Side-chain replacements in a minibinder against a DUF1232 domain-containing protein

The target is a DUF1232 domain-containing protein from the Bacteroidota/Chlorobiota group.

Target sequence: MKEEEKIINNIEDKSKDITVSDIDKVLSEQDKINTKEERLKKDKLFKLFDQVKLVMEMLKDFRAKKYTDIPWRTIGLLTAALLYFLNPFDIIPDFLPLLGYTEDAVAFLAIFKSLQTDLKNYCLWKGYDPDKYF

Starting minibinder: SKKEARIRAMALFSIFLAATFLPEVDDKILVKLIRAIGKGDIKKIKKYAKELKDSVEELIENQGSSGNKDVAEVVIEELQEIINQ

A model of the two together, with the target as the first chain:
Amino acid sequence: MKEEEKIINNIEDKSKDITVSDIDKVLSEQDKINTKEERLKKDKLFKLFDQVKLVMEMLKDFRAKKYTDIPWRTIGLLTAALLYFLNPFDIIPDFLPLLGYTEDAVAFLAIFKSLQTDLKNYCLWKGYDPDKYF
Amino acid sequence: SKKEARIRAMALFSIFLAATFLPEVDDKILVKLIRAIGKGDIKKIKKYAKELKDSVEELIENQGSSGNKDVAEVVIEELQEIINQ
Repeated sequence: MKEEEKIINNIEDKSKDITVSDIDKVLSEQDKINTKEERLKKDKLFKLFDQVKLVMEMLKDFRAKKYTDIPWRTIGLLTAALLYFLNPFDIIPDFLPLLGYTEDAVAFLAIFKSLQTDLKNYCLWKGYDPDKYF
Repeated sequence: SKKEARIRAMALFSIFLAATFLPEVDDKILVKLIRAIGKGDIKKIKKYAKELKDSVEELIENQGSSGNKDVAEVVIEELQEIINQ
């Protein structure tokens, strides 16, 4: 628990580098998101298209303060994933080398797995069926 | 280097997709890949990317169209690109 708590604190500290302006950038680039979504539909990746839309809706509701019962680390990681989706040559922040220890990898995976739970909780709040997305 | 950073970013994105949307993927493979990313060990990143790719391909074959085949295909493509670096 002490080592896991340190890792979570480091990720939360680095996720503060994902600012409100990064969230606003993702939301303001809706046309680019729509273009990438249309590419997904052309490639018949319909479920992934729905999943990208879900994350975009969640970030909009978070930014509008309609849905805030969600850890900042989840907002940061989902924002980073969308930034990567928009511009795959962007580099994820340097805090990842700090997670190179054996127990760090297990705690890091647990954080990624918690993203599904957080998105399912958003689905339930929004009135969506989580099984449609997962 | 820029190439190494790109490989680590691609691998991390693949882990994000697999951990979030592909719960049948064996956690042990994901943990090994995460460790390799953290150490910057490009050779092991490619090795474990191959293991993860094979695991996701097997998942698709065994489950058919159920679950998140779309995400699985993206993960497979990202992992193949890592291997080809």

The structures and binding outcomes described here all come from computational prediction, and none is measured.

The first variant gives the binder phenylalanine in place of Ala5 and isoleucine in place of Phe13, both in helix 1, plus isoleucine in place of Pro23 in the following loop. It is a poorer predicted binder than the starting design. Ala5 only grazes the target's Ile91, whereas the new ring lies against Phe89, Ile91 and Ile92. Position 13, however, keeps the target's Tyr84 but loses Ala81, and position 23 stays marginal. The effects of the three replacements cannot be separated here.

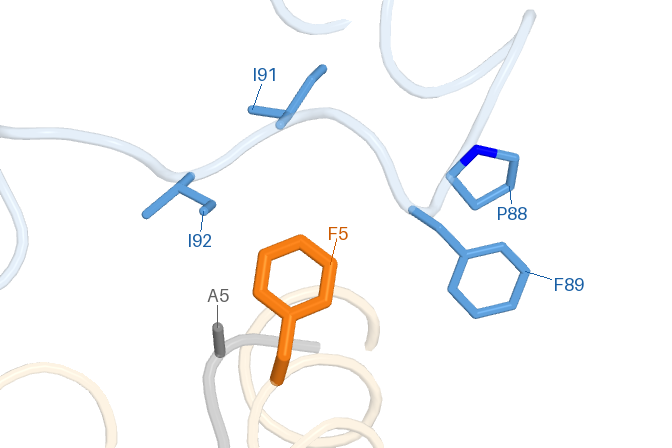
Phenylalanine in place of binder Ala5 near the target's Phe89, Ile91 and Ile92, with the old side chain gray, the new one orange and target residues blue. Each close-up shows one of several predicted models, with close polar atoms joined by dashes; the discussion ignores those that don't recur across predictions.

With only isoleucine in place of Phe13, predicted binding is again weaker. The phenyl ring spans the target's Ala81 and Tyr84, while the shorter, branched side chain reaches just Tyr84. This patch probably needs the ring's breadth, and the loss may account for some of the previous result. The starting design remains the current lead.

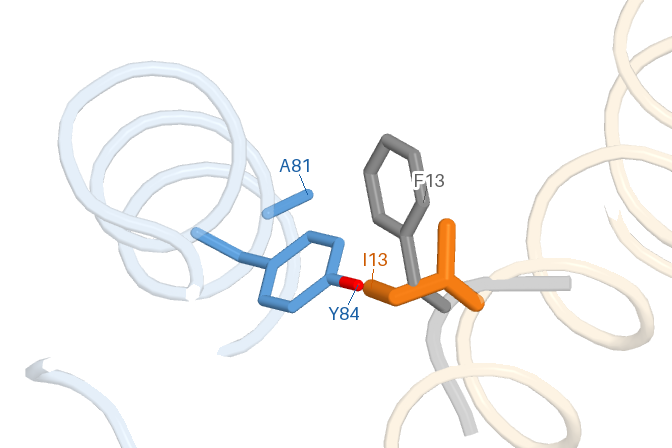
Isoleucine in place of binder Phe13, with the target's Ala81 and Tyr84.

Next comes methionine in place of Val31 in the binder's helix 2, with isoleucine in place of Asp70 and tyrosine in place of Val71 in helix 4. Predicted binding is reduced. Met31 adds the target's Ala105 to its contact with Val106, and Tyr71 settles against Gln51. But Asp70 hydrogen-bonds to the target backbone at Phe46 and Lys47, which isoleucine's side chain cannot do. Losing those bonds is a plausible cost, though it is not tested alone.

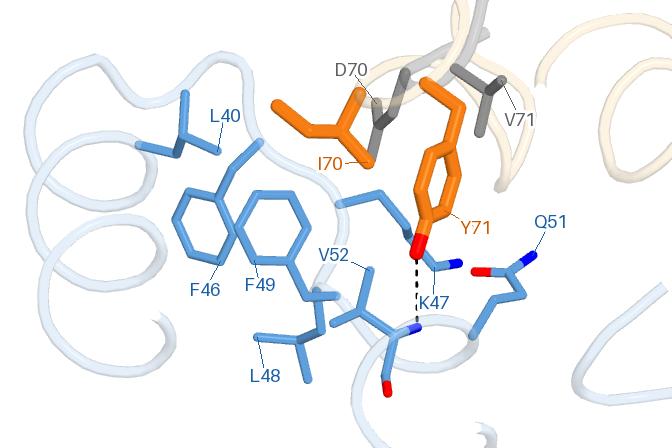
Isoleucine in place of binder Asp70 and tyrosine in place of Val71, with target residues including Phe46, Lys47, Leu48 and Gln51.

Leucine in place of Lys39, in binder helix 2, leaves predicted binding essentially unchanged. Neither side chain makes lasting contact with the target, so the added hydrophobic surface has no partner there. Small gains elsewhere, such as binder Ile37 meeting the target's Leu99, bring no clear benefit, and the replacement is not kept.

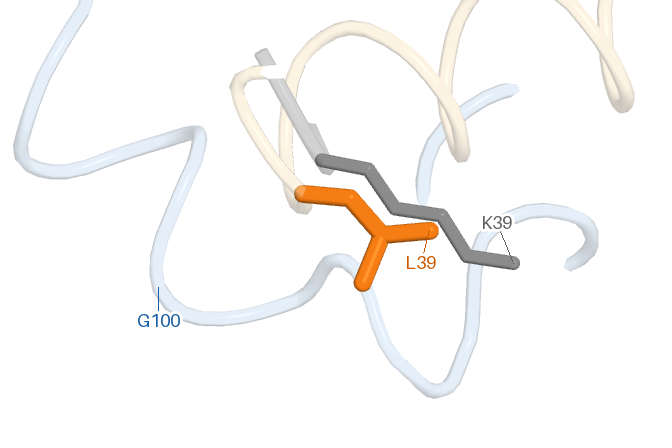
Leucine in place of binder Lys39, with the target's Gly100.

A variant with tyrosine in place of Ile34, also in helix 2, is expected to be a weaker binder. Ile34 nestles among the target's Ala105, Phe108 and Leu109. Tyrosine gains a hydrogen bond to the backbone of Thr102 but lets go of Leu109, while binder Asp27 and Val31 lose their contacts with Leu109 and Val106, respectively. The larger ring seems to disturb how the helix sits, at a cost the new bond does not repay.

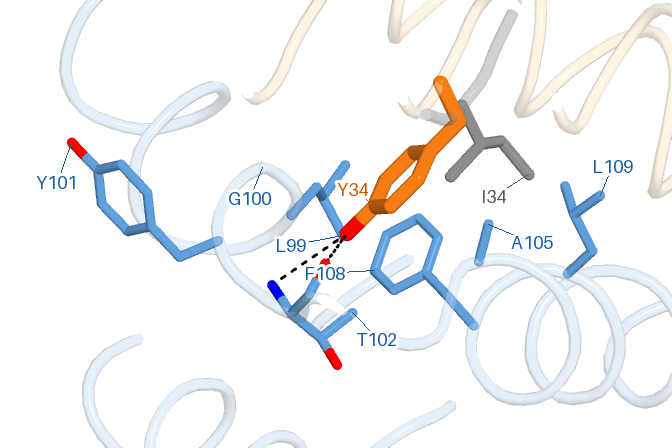
Tyrosine in place of binder Ile34, with target residues including Thr102, Ala105, Phe108 and Leu109.

Combining tyrosine in place of Thr20, threonine in place of Lys39 and tyrosine in place of Asp70 gives a poorer predicted binder. Tyr20, in helix 1, hydrogen-bonds to the target's Gln51, but the backbone bond from this position to Gln116 disappears. Tyr70 lacks the aspartate's bonds to the target backbone, and Thr39 only brushes Gly100. The whole binder shifts, with its Phe16 leaving the target's Leu78 and Ala81 and its Ala19 leaving Phe112. Either bulky tyrosine could be responsible.

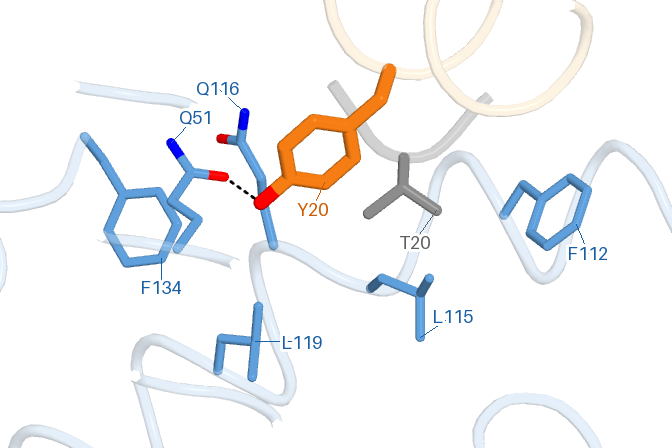
Tyrosine in place of binder Thr20, with target residues including Gln51, Leu115 and Gln116.

The next variant has lysine in place of Ala5, methionine in place of Phe16 and aspartate in place of Glu24. Predicted binding is improved, and this becomes the current lead. Phe16, in helix 1, touches the target's Leu78, Ala81 and Leu115; methionine keeps the latter two and trades Leu78 for Leu77 and Phe112. A flexible chain may fit this hydrophobic pocket better than a rigid ring. Lys5 only skims the target's Ile92, and loop position 24 stays clear of the target. Met16 is thus a plausible contributor, but no variant isolates it, and all three replacements carry forward.

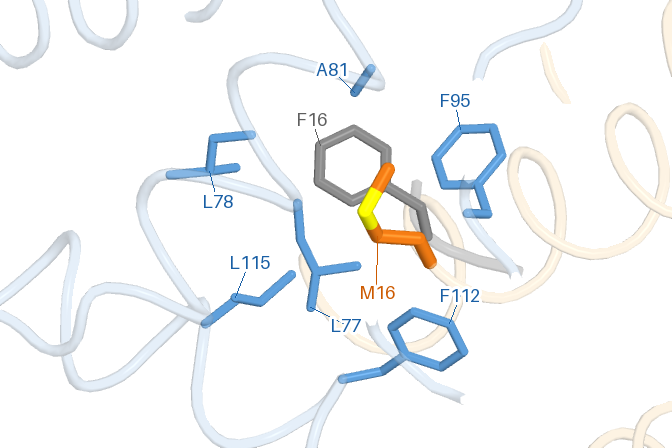
Methionine in place of binder Phe16, with target residues including Leu77, Leu78, Ala81, Phe112 and Leu115.

On that background, tyrosine in place of Leu17 makes predicted binding stronger. The leucine, in binder helix 1, has no persistent target contact. Tyrosine reaches the target's Leu48 and Gln51 and hydrogen-bonds to Gln51, so a ring with a polar tip appears well suited to this mixed surface. Binder Asn68 gives up its own bond to Gln51 and Asp70 loses one to the Leu48 backbone, while Phe13, Val71 and Val74 pick up the target's Ala80, Lys47 and Leu45, respectively. This variant is now the current lead.

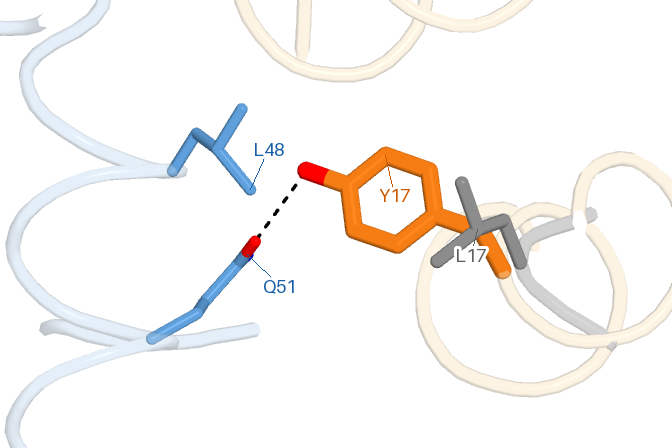
Tyrosine in place of binder Leu17, with the target's Leu48 and Gln51.

Three helix 1 replacements follow: glutamate in place of Lys2, alanine in place of Arg8 and leucine in place of Ile15. The result is a poorer predicted binder than the current lead. Position 2 is away from the target either way, and Leu15 touches the target's Phe112 as isoleucine does. The visible loss is at position 8, where arginine's long chain rests on the target's Leu96 and alanine falls short, although that need not be the sole cause.

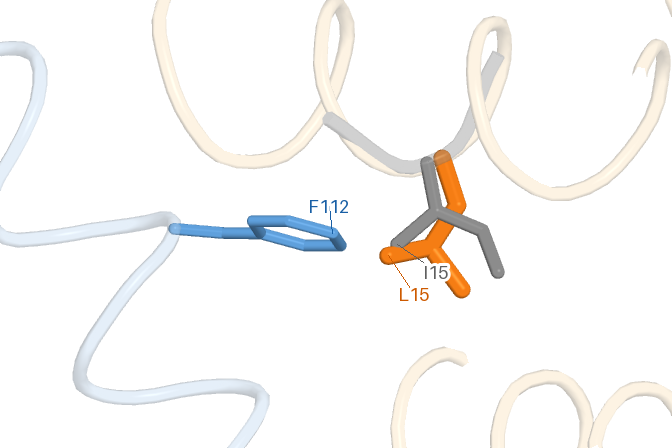
Leucine in place of binder Ile15, with the target's Phe112.

Predicted binding also weakens with methionine in place of Arg8, leucine in place of Phe13 and leucine in place of Ile82. Met8 meets the target's Leu99 instead of Leu96, and position 82, in helix 4, stays out of the interface. In the current lead, Phe13 covers the target's Ala80, Ala81, Tyr84 and Pro93. Leucine gains Phe95 but drops Ala80 and Pro93, and binder Met16 loses Ala81. Given the earlier isoleucine result, removing the ring is a reasonable suspect.

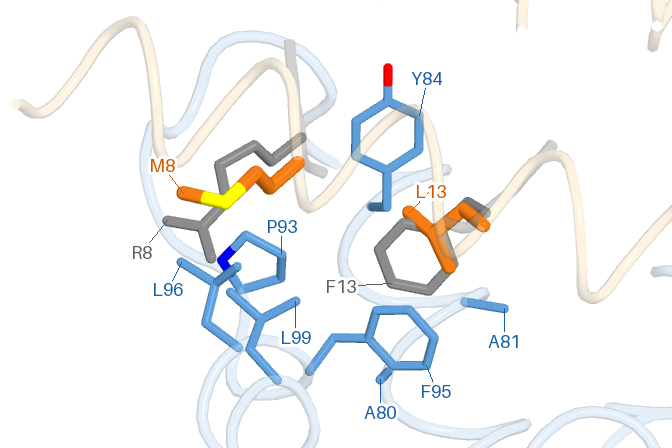
Leucine in place of binder Phe13 and methionine in place of Arg8, with target residues including Ala80, Tyr84, Pro93, Leu96 and Leu99.

Putting asparagine in place of Ala19, in binder helix 1, reduces predicted binding. Alanine simply sits against the target's Phe112. Asparagine keeps that contact and adds hydrogen bonds to the Phe112 backbone and to Lys113, so the contacts alone do not explain the outcome. Possibly the cost of burying an amide, together with asparagine's lower preference for helices, outweighs the new bonds.

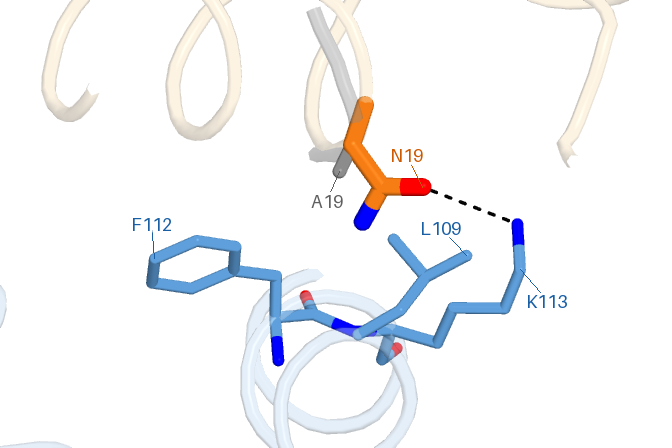
Asparagine in place of binder Ala19, with the target's Leu109, Phe112 and Lys113.

For phenylalanine in place of Leu12, in the same helix, predicted binding is about the same. Both side chains touch the target's Leu99 and Phe112, with the ring exchanging Phe95 for Leu77 and Phe108. This hydrophobic region seems to accept either shape, and the current lead keeps its leucine.

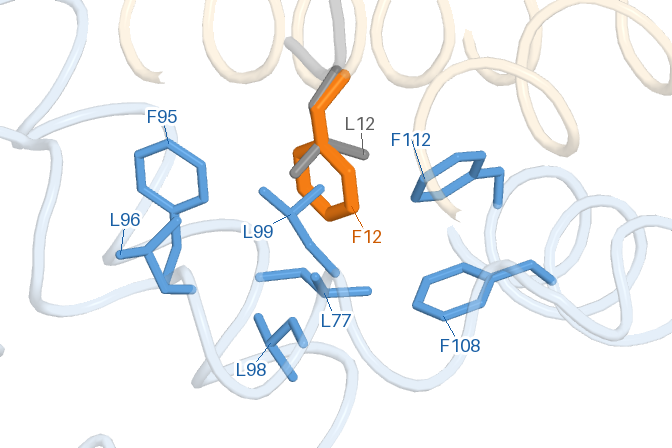
Phenylalanine in place of binder Leu12, with target residues including Leu77, Phe95, Leu99, Phe108 and Phe112.

Leucine in place of Phe13, this time alone, is expected to give a weaker binder. As before, position 13 gains the target's Phe95 but loses Ala80 and Pro93, and binder Met16 parts from Ala81. This replacement is therefore sufficient to lower the prediction without those at positions 8 and 82. Since isoleucine also falls short, the broad aromatic face probably matters more than hydrophobicity alone.

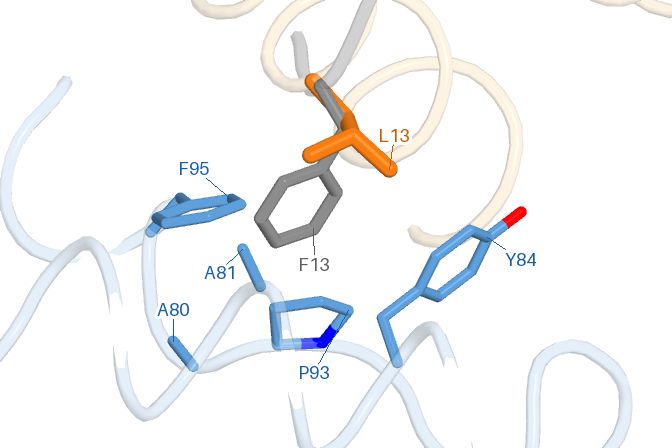
Leucine in place of binder Phe13, with the target's Ala80, Ala81, Tyr84, Pro93 and Phe95.

Another variant carries isoleucine in place of Arg6, leucine in place of Arg35 and tyrosine in place of Gly38. Its predicted binding is weaker. Ile6 in helix 1 and Leu35 in helix 2 keep the arginines' contacts with the target's Phe89 and Ala105, respectively. Gly38, in helix 2, lies just within reach of the target's Leu99 and Gly100, and tyrosine merely grazes Leu99. These similar contacts offer no clear explanation for the decline.

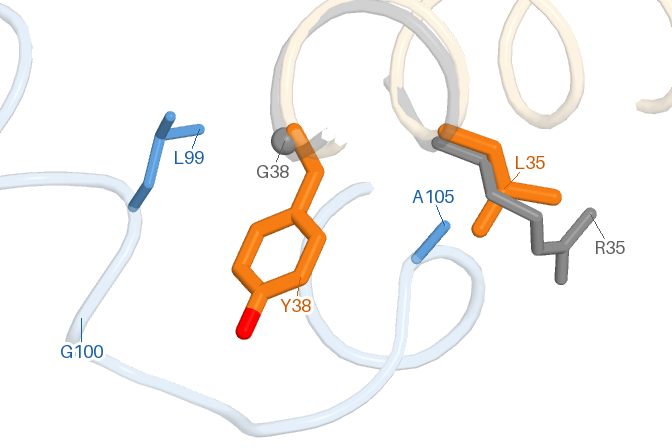
Tyrosine in place of binder Gly38 and leucine in place of Arg35, with the target's Leu99, Gly100 and Ala105.

Tyrosine in place of Met16, tryptophan in place of Leu30 and leucine in place of Gly38 together make a much poorer predicted binder. Tyr16 trades the target's Ala81 for Phe95 and brings a hydroxyl into a hydrophobic pocket, while binder Phe13 loses Ala80. In helix 2, Trp30 touches only the target's Leu109, as leucine does, and Leu38 reaches Thr102 and Phe108. All three side chains grow, so crowding is plausible, but the large drop cannot be assigned to any one.

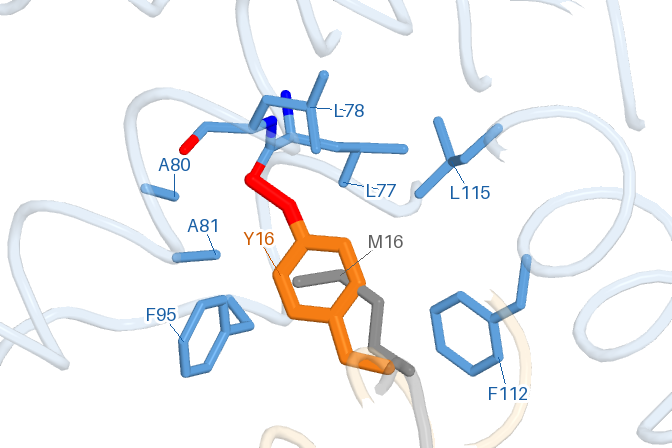
Tyrosine in place of binder Met16, with target residues including Leu77, Ala81, Phe95, Phe112 and Leu115.

With tyrosine in place of Gly38 as the only replacement, predicted binding is reduced. Here the ring lies against the target's Thr102, Glu103 and Phe108, and the residue hydrogen-bonds to the Tyr101 backbone, far more contact than glycine makes. Those gains do not explain the result. Every variant that enlarges position 38 fares worse, which suggests that glycine may leave room the neighboring stretch of target needs.

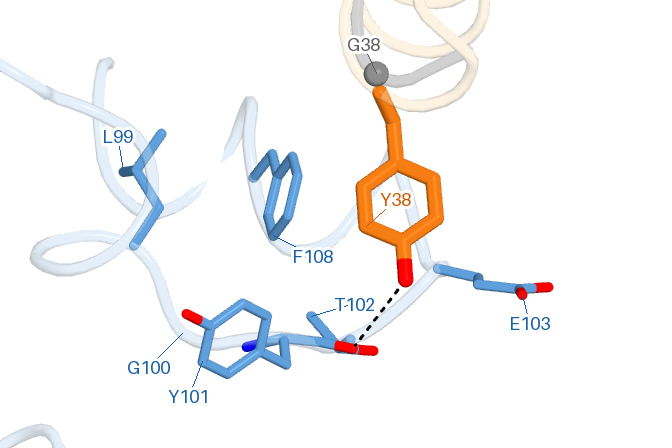
Tyrosine in place of binder Gly38, with target residues including Tyr101, Thr102, Glu103 and Phe108.

Tyrosine in place of Phe21, in binder helix 1, makes predicted binding much weaker. Phenylalanine fits against the target's Gln51, Tyr133 and Phe134. Tyrosine loses Tyr133, and its hydroxyl finds no hydrogen-bond partner on the target. A snug site with no room for an unpaired polar group could explain this, though the drop is large for so modest a change in contacts.

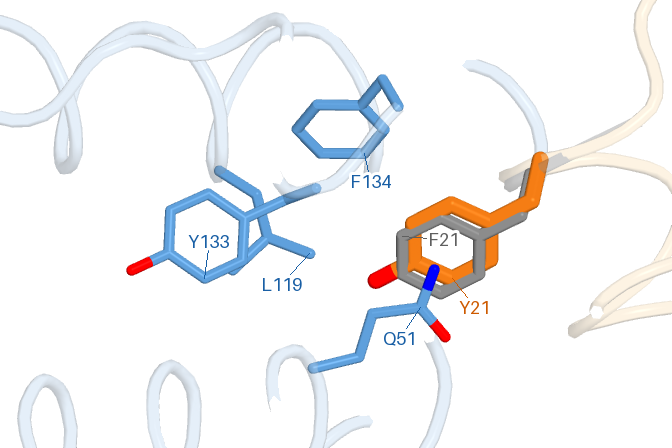
Tyrosine in place of binder Phe21, with the target's Gln51, Leu119, Tyr133 and Phe134.

The best design overall has lysine in place of Ala5, methionine in place of Phe16, tyrosine in place of Leu17 and aspartate in place of Glu24. It is expected to be a much stronger binder than the starting design, and its interface is predicted with confidence.

Final minibinder: SKKEKRIRAMALFSIMYAATFLPDVDDKILVKLIRAIGKGDIKKIKKYAKELKDSVEELIENQGSSGNKDVAEVVIEELQEIINQ

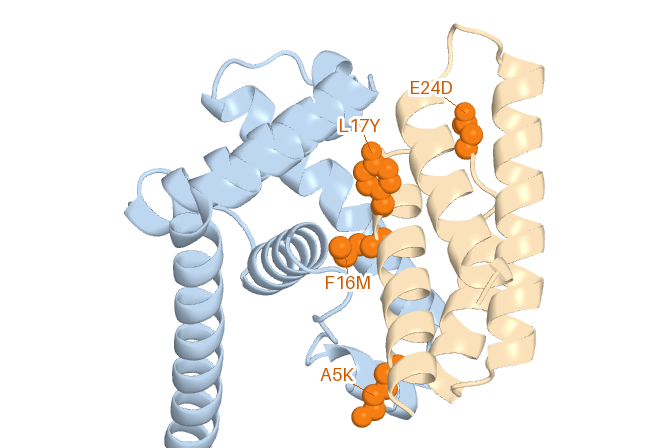
The whole final complex, with the target pale blue, the binder pale orange and the side chains that differ from the start as orange spheres.

For this target, the predictions favor a largely hydrophobic face on binder helix 1. They prefer phenylalanine at 13 against the target's Ala80, Ala81, Tyr84 and Pro93, phenylalanine at 21 against Tyr133 and Phe134, and tyrosine at 17 to hydrogen-bond with Gln51. Position 12 accepts leucine or phenylalanine, and 19 does better as alanine than as asparagine. Methionine at 16, between the target's Leu77 and Phe112, and threonine at 20, beside Gln116, are supported only by combined replacements.

On helix 2, the predictions favor isoleucine at 34 against the target's Ala105, Phe108 and Leu109, and glycine at 38. Binder Leu30, Val31 and the salt bridge from Asp27 to the target's Lys113 complete that side. On helix 4, Asp70 beside the target's Lys47 looks worth keeping, though it is never replaced alone. The replacements to avoid, by these predictions, are aliphatic side chains at 13, a hydroxyl on the ring at 21, an amide at 19 and extra bulk at 34 or 38, even when the model shows a new hydrogen bond.